# A nanobody against a bacterial small heat shock protein domain

The nanobody covered a surface of a bacterial SHSP (small heat shock protein) domain made up of a short helix, the β-strand following it, and a loop leading into a second strand. All effects described here came from calculations on modelled structures, and none was measured by experiment.

Target sequence: MGDLNSLKLRWLHGQLLDAASRHLATFSHVPHSAAWQPAVNAYRCDKCVRICVDLAGVDKSEIDLTIEPGRLRIRGRRSLPEPGAPHGRPVQVLAMEIDYGPFQRDVLLPCGVDVSRVTAEQKNGLLWIDLPLS

Starting nanobody (VHH, 122 residues): QVQLQESGGGLVQAGGSLRLSCAASGNISSFLYTGWYRQAPGKEREFVAGILGRGQTKYADSVKGRFTISRDNAKNTVYLQMNSLKPEDTAVYYCAVASSVTLDGRVRGGYWGQGTQVTVSS

A model of the two together, with the target as the first chain:
């Protein structure tokens, strides 16, 4: 139990360092993408890691998965939700909190992922990725 | 570097069957994605079938139920079994492997074969 919490904290710490690097890139003098980062949950199963990525409103054609040694990259684009023009009249923005445009999330992978057995499925705006360990 | 070579194409009557093979020079088990695409003359290349890993398959609506993709990692080969062929299936068929793919089967980069012609006569 304590080992699981320690592993979660180390994993989260690595993800936070990546997010901090992205914030430093806001001024365009860091070679870093300015894409928003989808939220993730990661779970350890018996001999697999399962990752859930919150990609509500993102079409399958806009979700790009890349696997490299030690890294899973989830990239794509979320369209701005459009309110339309009811009765032909313009709308005023009162709040804009939903991230849109390019997104990217890099997730560090443990050693031993069997790339040939990876699966991915999108359901209800959530992307589930299963990463079997060898 | 991975080199891919398609085979098994040819001329077939409507309603017939063909099995395409894609032999790889490199180890395809290290790639996230393998797939088949086709391009008819004057048209854009379109997705036909794909495998994520070795078990999760996807098919274009136009071929679903008629085509079956599989891969044999020991033989380093990807297959496309094509049944109930129609003249509309006439195209050059390409196989591809990639470490990057969209969830609807579009490959960015990756390694592609030279293609094999499939012609379905009415």

Residues were numbered sequentially along each chain, without an antibody numbering scheme. In the starting model, the binder's CDR3 ran along target residues Lys60 to Ile67, and its CDR2 lay against target Ser116 to Ala120. Binder Leu32, in CDR1, sat between these stretches, touching target Leu65 and Val118. Every change was made in the binder, and each design was compared with the parent sequence, meaning the best one up to that point.

## CDR3 and CDR1 around the target's first strand

The design p.Phe31Tyr/p.Ser100Asp was predicted to destabilize the complex severely. In the parent sequence, binder Phe31 only grazed target Val115, while binder Ser100 rested on target Thr66 and hydrogen-bonded to both it and Asp64. The variant could not be placed reliably, so its contacts were unknown. A carboxylate next to target Asp64 might have been repelled, but the added hydroxyl at position 31 could also have contributed. The parent sequence was kept.

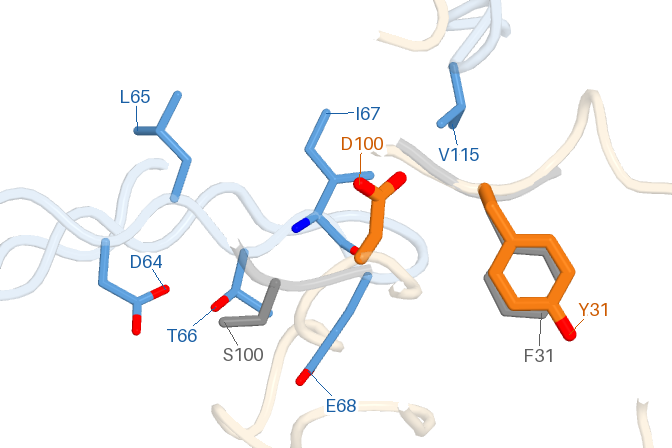
The changes p.Phe31Tyr/p.Ser100Asp laid onto the parent's pose near target Asp64, Thr66 and Val115, with old side chains gray, new ones orange and target residues blue. Each close-up shows one of several predicted models, with close polar atoms joined by dashes; some don't hold up in repeat predictions, and the text doesn't count them.

With p.Ser99Phe, predicted binding was essentially unchanged. Binder Ser99 had formed a backbone-to-backbone hydrogen bond with target Ile67, and Phe99 did the same without any steady contact from its ring. Nearby, binder Ser100 lost its bond to target Asp64, binder Thr102 lost its packing on Ile63 and Asp64, and binder Arg108 settled against Asp64. These shifts brought no net benefit, and Ser99 stayed.

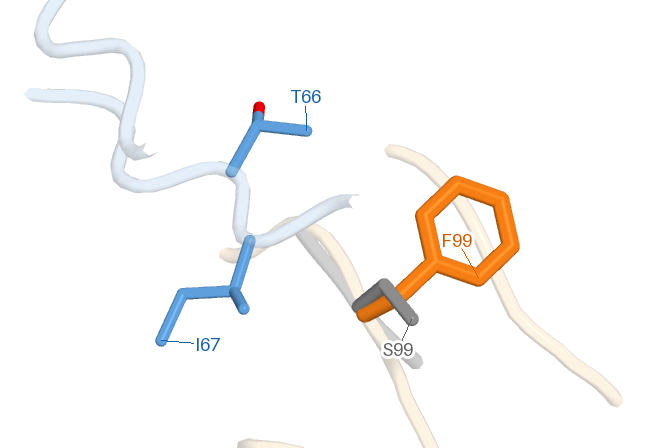
The change p.Ser99Phe beside target Thr66 and Ile67.

At the same position, p.Ser99Gly was strongly disfavored by the calculation. No dependable binding mode emerged, although glycine has the backbone atoms that had bonded to target Ile67. Glycine also allows many more conformations, so it may have loosened a part of CDR3 that needed to lie extended beside the target strand. The change was dropped.

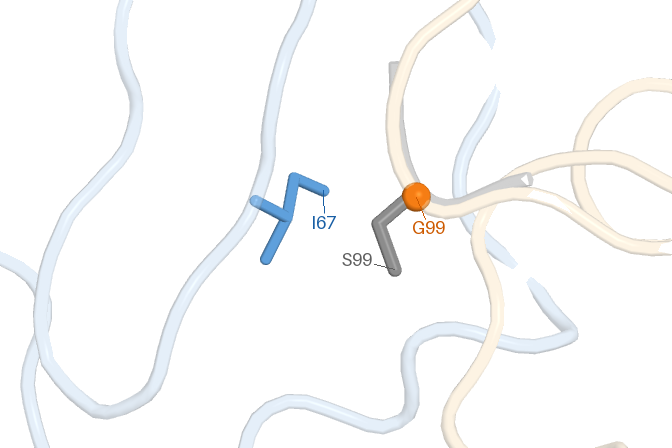
The change p.Ser99Gly next to target Ile67.

In CDR1, p.Ser29Ala was scored as neutral by the calculation. Binder Ser29 had brushed target Val115 and Ser116, and Ala29 brushed only Ser116. The hydroxyl apparently contributed little at this rim of the interface, and the starting sequence remained the parent.

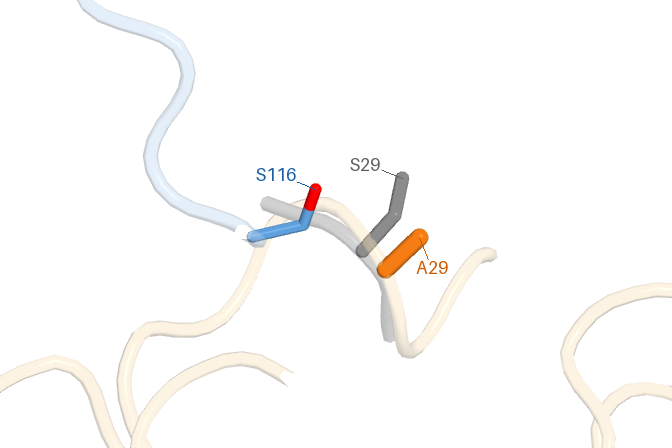
The change p.Ser29Ala near target Ser116.

## CDR2 against the target's loop and second strand

The change p.Arg54Ser was predicted to weaken binding greatly. Binder Arg54 had paired its backbone with that of target Ser116 and lain against target Arg117. With serine, the model found no convincing arrangement of the two chains. Loss of the long side chain's packing was one possible cause, though no new contacts were available to confirm it. Arg54 was retained.

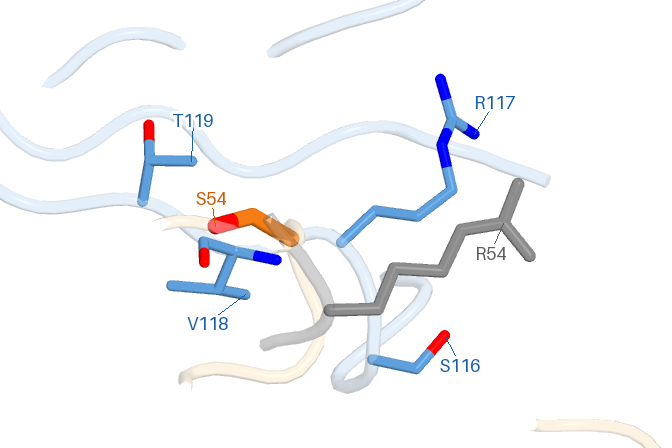
The change p.Arg54Ser laid onto the parent's pose beside target Ser116 to Thr119.

The design p.Leu52His was predicted to diminish binding sharply. Binder Leu52 had sat against target Thr119 and Ala120, a patch offering small methyl groups, and the histidine variant had no trustworthy pose. A flat, polar imidazole probably suited that patch less well than a branched aliphatic side chain. Leucine stayed in place.

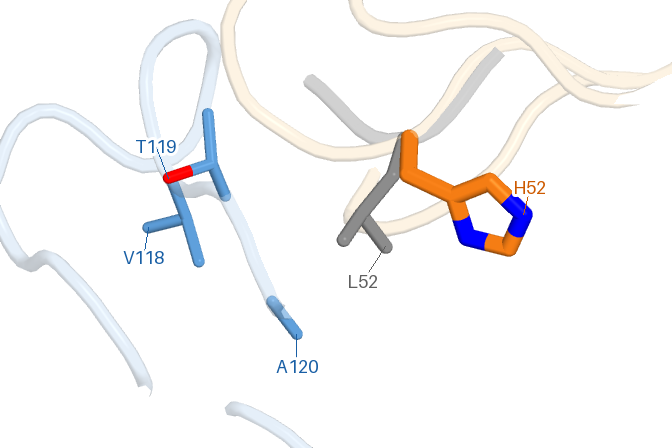
The change p.Leu52His laid onto the parent's pose against target Val118, Thr119 and Ala120.

## The tip of CDR3 at the target's short helix

The calculation favored p.Thr102Gln. Binder Thr102 had packed against target Ile63 and Asp64, whereas the longer Gln102 hydrogen-bonded to the backbone of target Ser61 in the helix. Binder Arg106 gave up its own bond to that backbone, binder Asp104 left target Lys60, and binder Ser100 lost its bond to Asp64. Across the interface, binder Ser29 gained a backbone hydrogen bond with target Ser116. The amide's reach may have helped, but so much shifted that the gain could not be assigned to one bond. This design became the parent sequence.

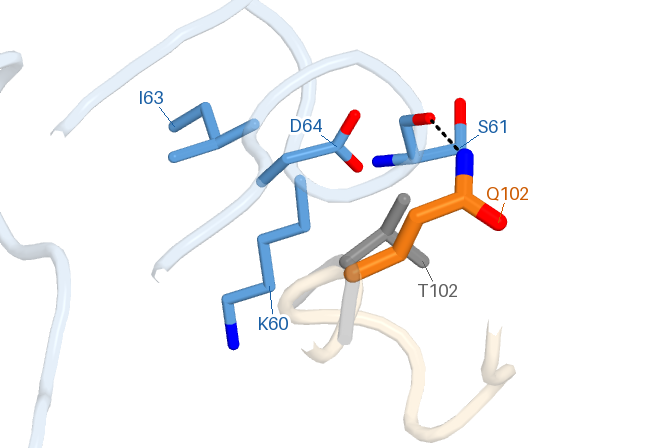
The change p.Thr102Gln among target Lys60, Ser61, Ile63 and Asp64.

## The CDR2 turn

On the Gln102 parent, p.Arg54Ser was predicted to destabilize the complex markedly. Here binder Arg54 had its backbone bond to target Ser116 and leaned on both Ser116 and Arg117. Once more the serine variant could not be positioned with confidence, and it was set aside.

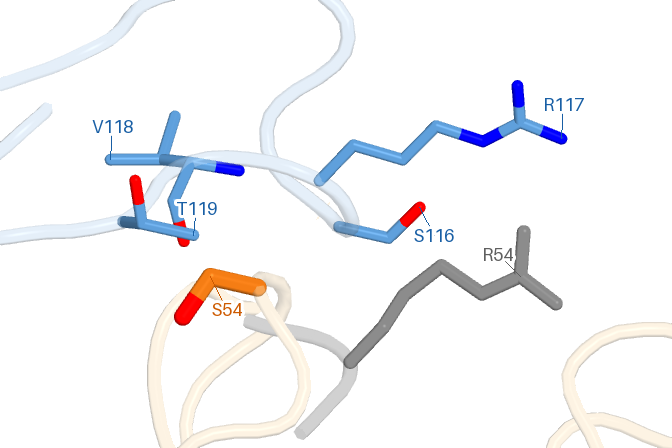
The change p.Arg54Ser laid onto the Gln102 parent's pose near target Ser116 to Thr119.

One residue along, p.Gly55Ser was predicted to strengthen binding. Neither Gly55 nor Ser55 made a lasting contact with the target. The only contacts gained were in CDR3, where binder Gln102 now packed against target Ile63 and Asp64. Serine might have restricted the CDR2 turn to a useful shape, but the local contacts did not explain the result. Ser55 joined Gln102 in the parent sequence.

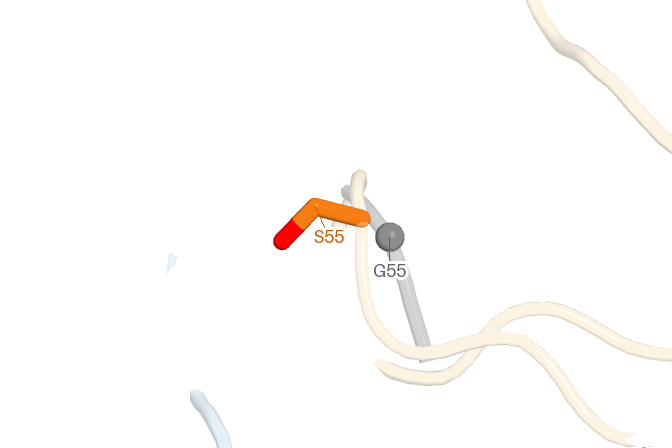
The change p.Gly55Ser, with no target residue close enough to be drawn.

The design p.Gly53Gln was heavily disfavored by the calculation. Binder Gly53 had lain in light contact with target Val115, Ser116 and Val118, and glutamine left the binding mode unresolved. So close an approach probably left little room for a side chain, or the turn may have needed backbone angles that glycine adopts most easily. Gly53 was kept.

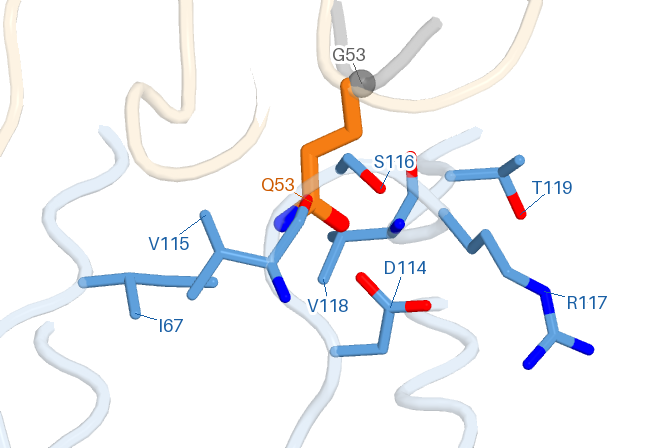
The change p.Gly53Gln laid onto the parent's pose near target Ile67 and Asp114 to Thr119.

## CDR3 and CDR2 along the two strands

The change p.Ser99Asn was predicted to leave the stability of the complex about where it was. Binder Asn99 preserved the backbone bond to target Ile67 and added some packing against it. Since serine, phenylalanine and asparagine had fared alike and glycine had not, this position seemed to need a side chain without depending much on its identity. The parent sequence kept Ser99.

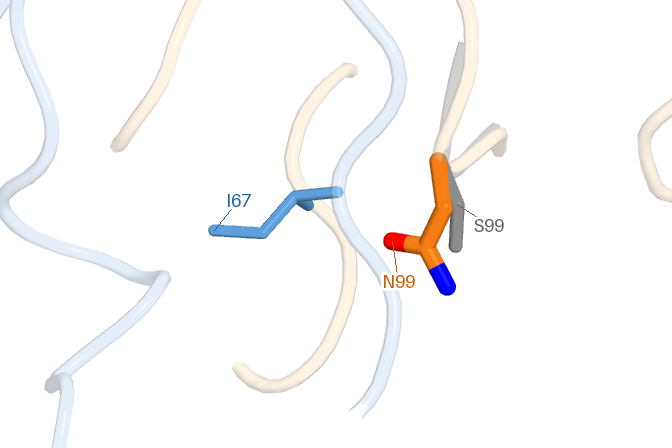
The change p.Ser99Asn beside target Ile67.

The pair p.Gly53Arg/p.Gln56Asn was predicted to diminish binding drastically. In the parent sequence, binder Gly53 skimmed target Val115, Ser116 and Val118, while binder Gln56 packed on target Thr119 and Ala120 and hydrogen-bonded to the Ala120 backbone. No reliable complex was obtained for the variant. Arginine could have crowded position 53, as glutamine seemed to, and the shorter asparagine might have fallen short of Ala120, but the two effects could not be separated. Neither change was carried forward.

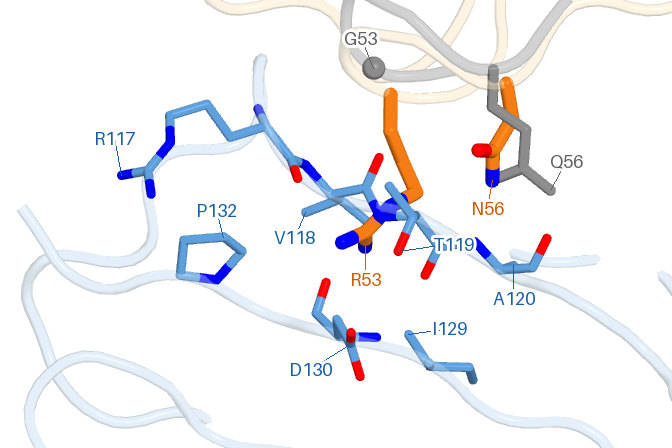
The changes p.Gly53Arg/p.Gln56Asn laid onto the parent's pose near target Arg117 to Ala120, Ile129, Asp130 and Pro132.

For p.Ser100Phe, the prediction was a large weakening of binding. Binder Ser100 had been nestled against target Thr66 and hydrogen-bonded to it, and the phenylalanine variant gave no credible pose. The ring offered no hydroxyl and added bulk over a polar face of the strand. Together with the earlier design containing Asp100, this suggested a preference for a small, uncharged hydrogen-bonding residue. Ser100 remained.

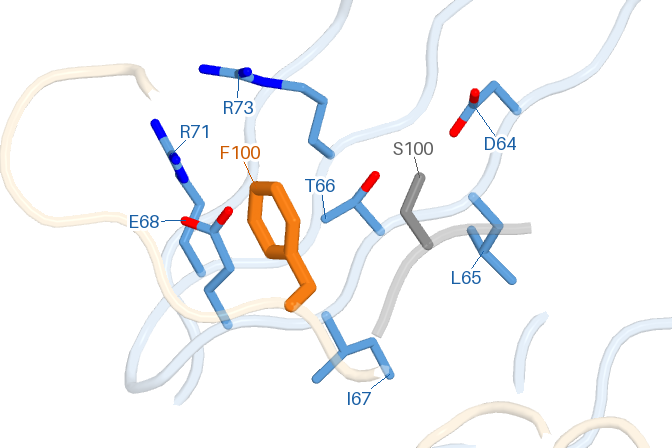
The change p.Ser100Phe laid onto the parent's pose near target Asp64 to Glu68, Arg71 and Arg73.

## The CDR3 tip and the CDR2 turn

The design p.Gln102Thr/p.Arg106Lys was predicted to stabilize the complex. Restored binder Thr102 packed against target Ile63 and Asp64, just as Gln102 had in this parent, and neither Arg106 nor Lys106 held a steady contact with the target. The contacts therefore gave no explanation, and neither change could be credited alone. Glutamine's earlier advantage had at least not made it indispensable. The new parent sequence carried Ser55, Thr102 and Lys106.

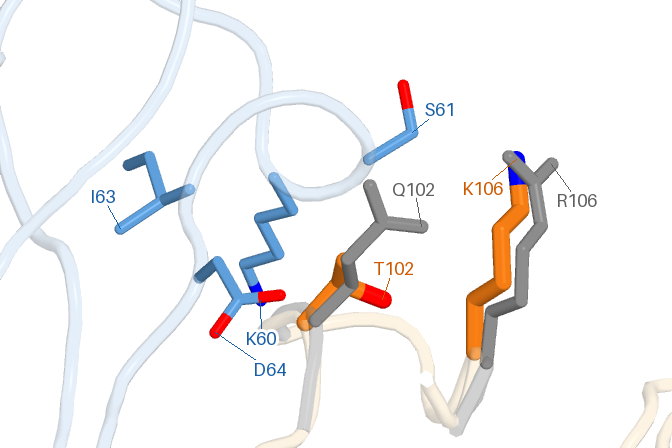
The changes p.Gln102Thr/p.Arg106Lys, shown with target Lys60, Ser61, Ile63 and Asp64.

On this parent, p.Arg54Ser was predicted to boost binding. Binder Arg54 had bonded backbone to backbone with target Ser116 and packed on Ser116 and Arg117, with its positive charge close to that of Arg117. Ser54 kept the backbone bond and the packing on Ser116, and added a side-chain hydrogen bond to the Ser116 backbone. Trading a like-charge encounter for a hydrogen bond plausibly helped, but that could not be the whole explanation, because the same change had been strongly disfavored twice. Both earlier parents had Gly55 and Arg106. Neighboring Ser55 may have supported the turn once arginine was removed, although its role was not isolated from that of Lys106. Ser54 was adopted.

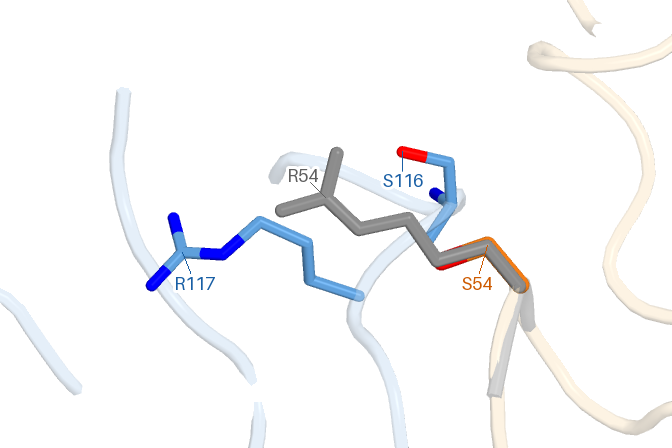
The change p.Arg54Ser beside target Ser116 and Arg117.

## The resulting complex

This last design was the best overall. It differed from the start by p.Arg54Ser/p.Gly55Ser/p.Arg106Lys, was predicted to bind far more strongly, and had a confidently modelled interface.

Final nanobody: QVQLQESGGGLVQAGGSLRLSCAASGNISSFLYTGWYRQAPGKEREFVAGILGSSQTKYADSVKGRFTISRDNAKNTVYLQMNSLKPEDTAVYYCAVASSVTLDGKVRGGYWGQGTQVTVSS

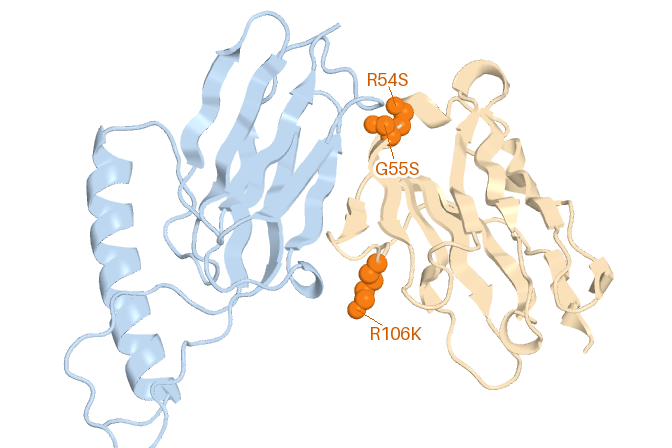
The whole final complex, with the target pale blue, the binder pale orange and the side chains that differ from the start as orange spheres.

## What the predictions favored against this target

The predictions favored a CDR3 paired with the target's backbone: binder Ser99 with target Ile67, Val101 with Leu65, and Leu103 with Lys60 and Ile63. Binder Leu32 and Leu103 supplied hydrophobic packing around target Leu65, though neither was varied. Position 99 accepted varied side chains, position 100 did best with serine's small hydroxyl beside target Thr66, and position 102 accommodated threonine or glutamine.

In CDR2, the calculations favored aliphatic Leu52 against target Thr119 and Ala120, and glycine at 53. Binder Gln56 bonded to the Ala120 backbone but was never changed alone. Serine at 54, bonded to target Ser116, was favored only with Ser55 and Lys106 present, two residues that had no steady target contact in the models.

The changes to avoid, by these predictions, were glycine at 99, an aromatic ring and possibly a negative charge at 100, histidine at 52, long side chains at 53, and serine at 54 without its accompanying changes.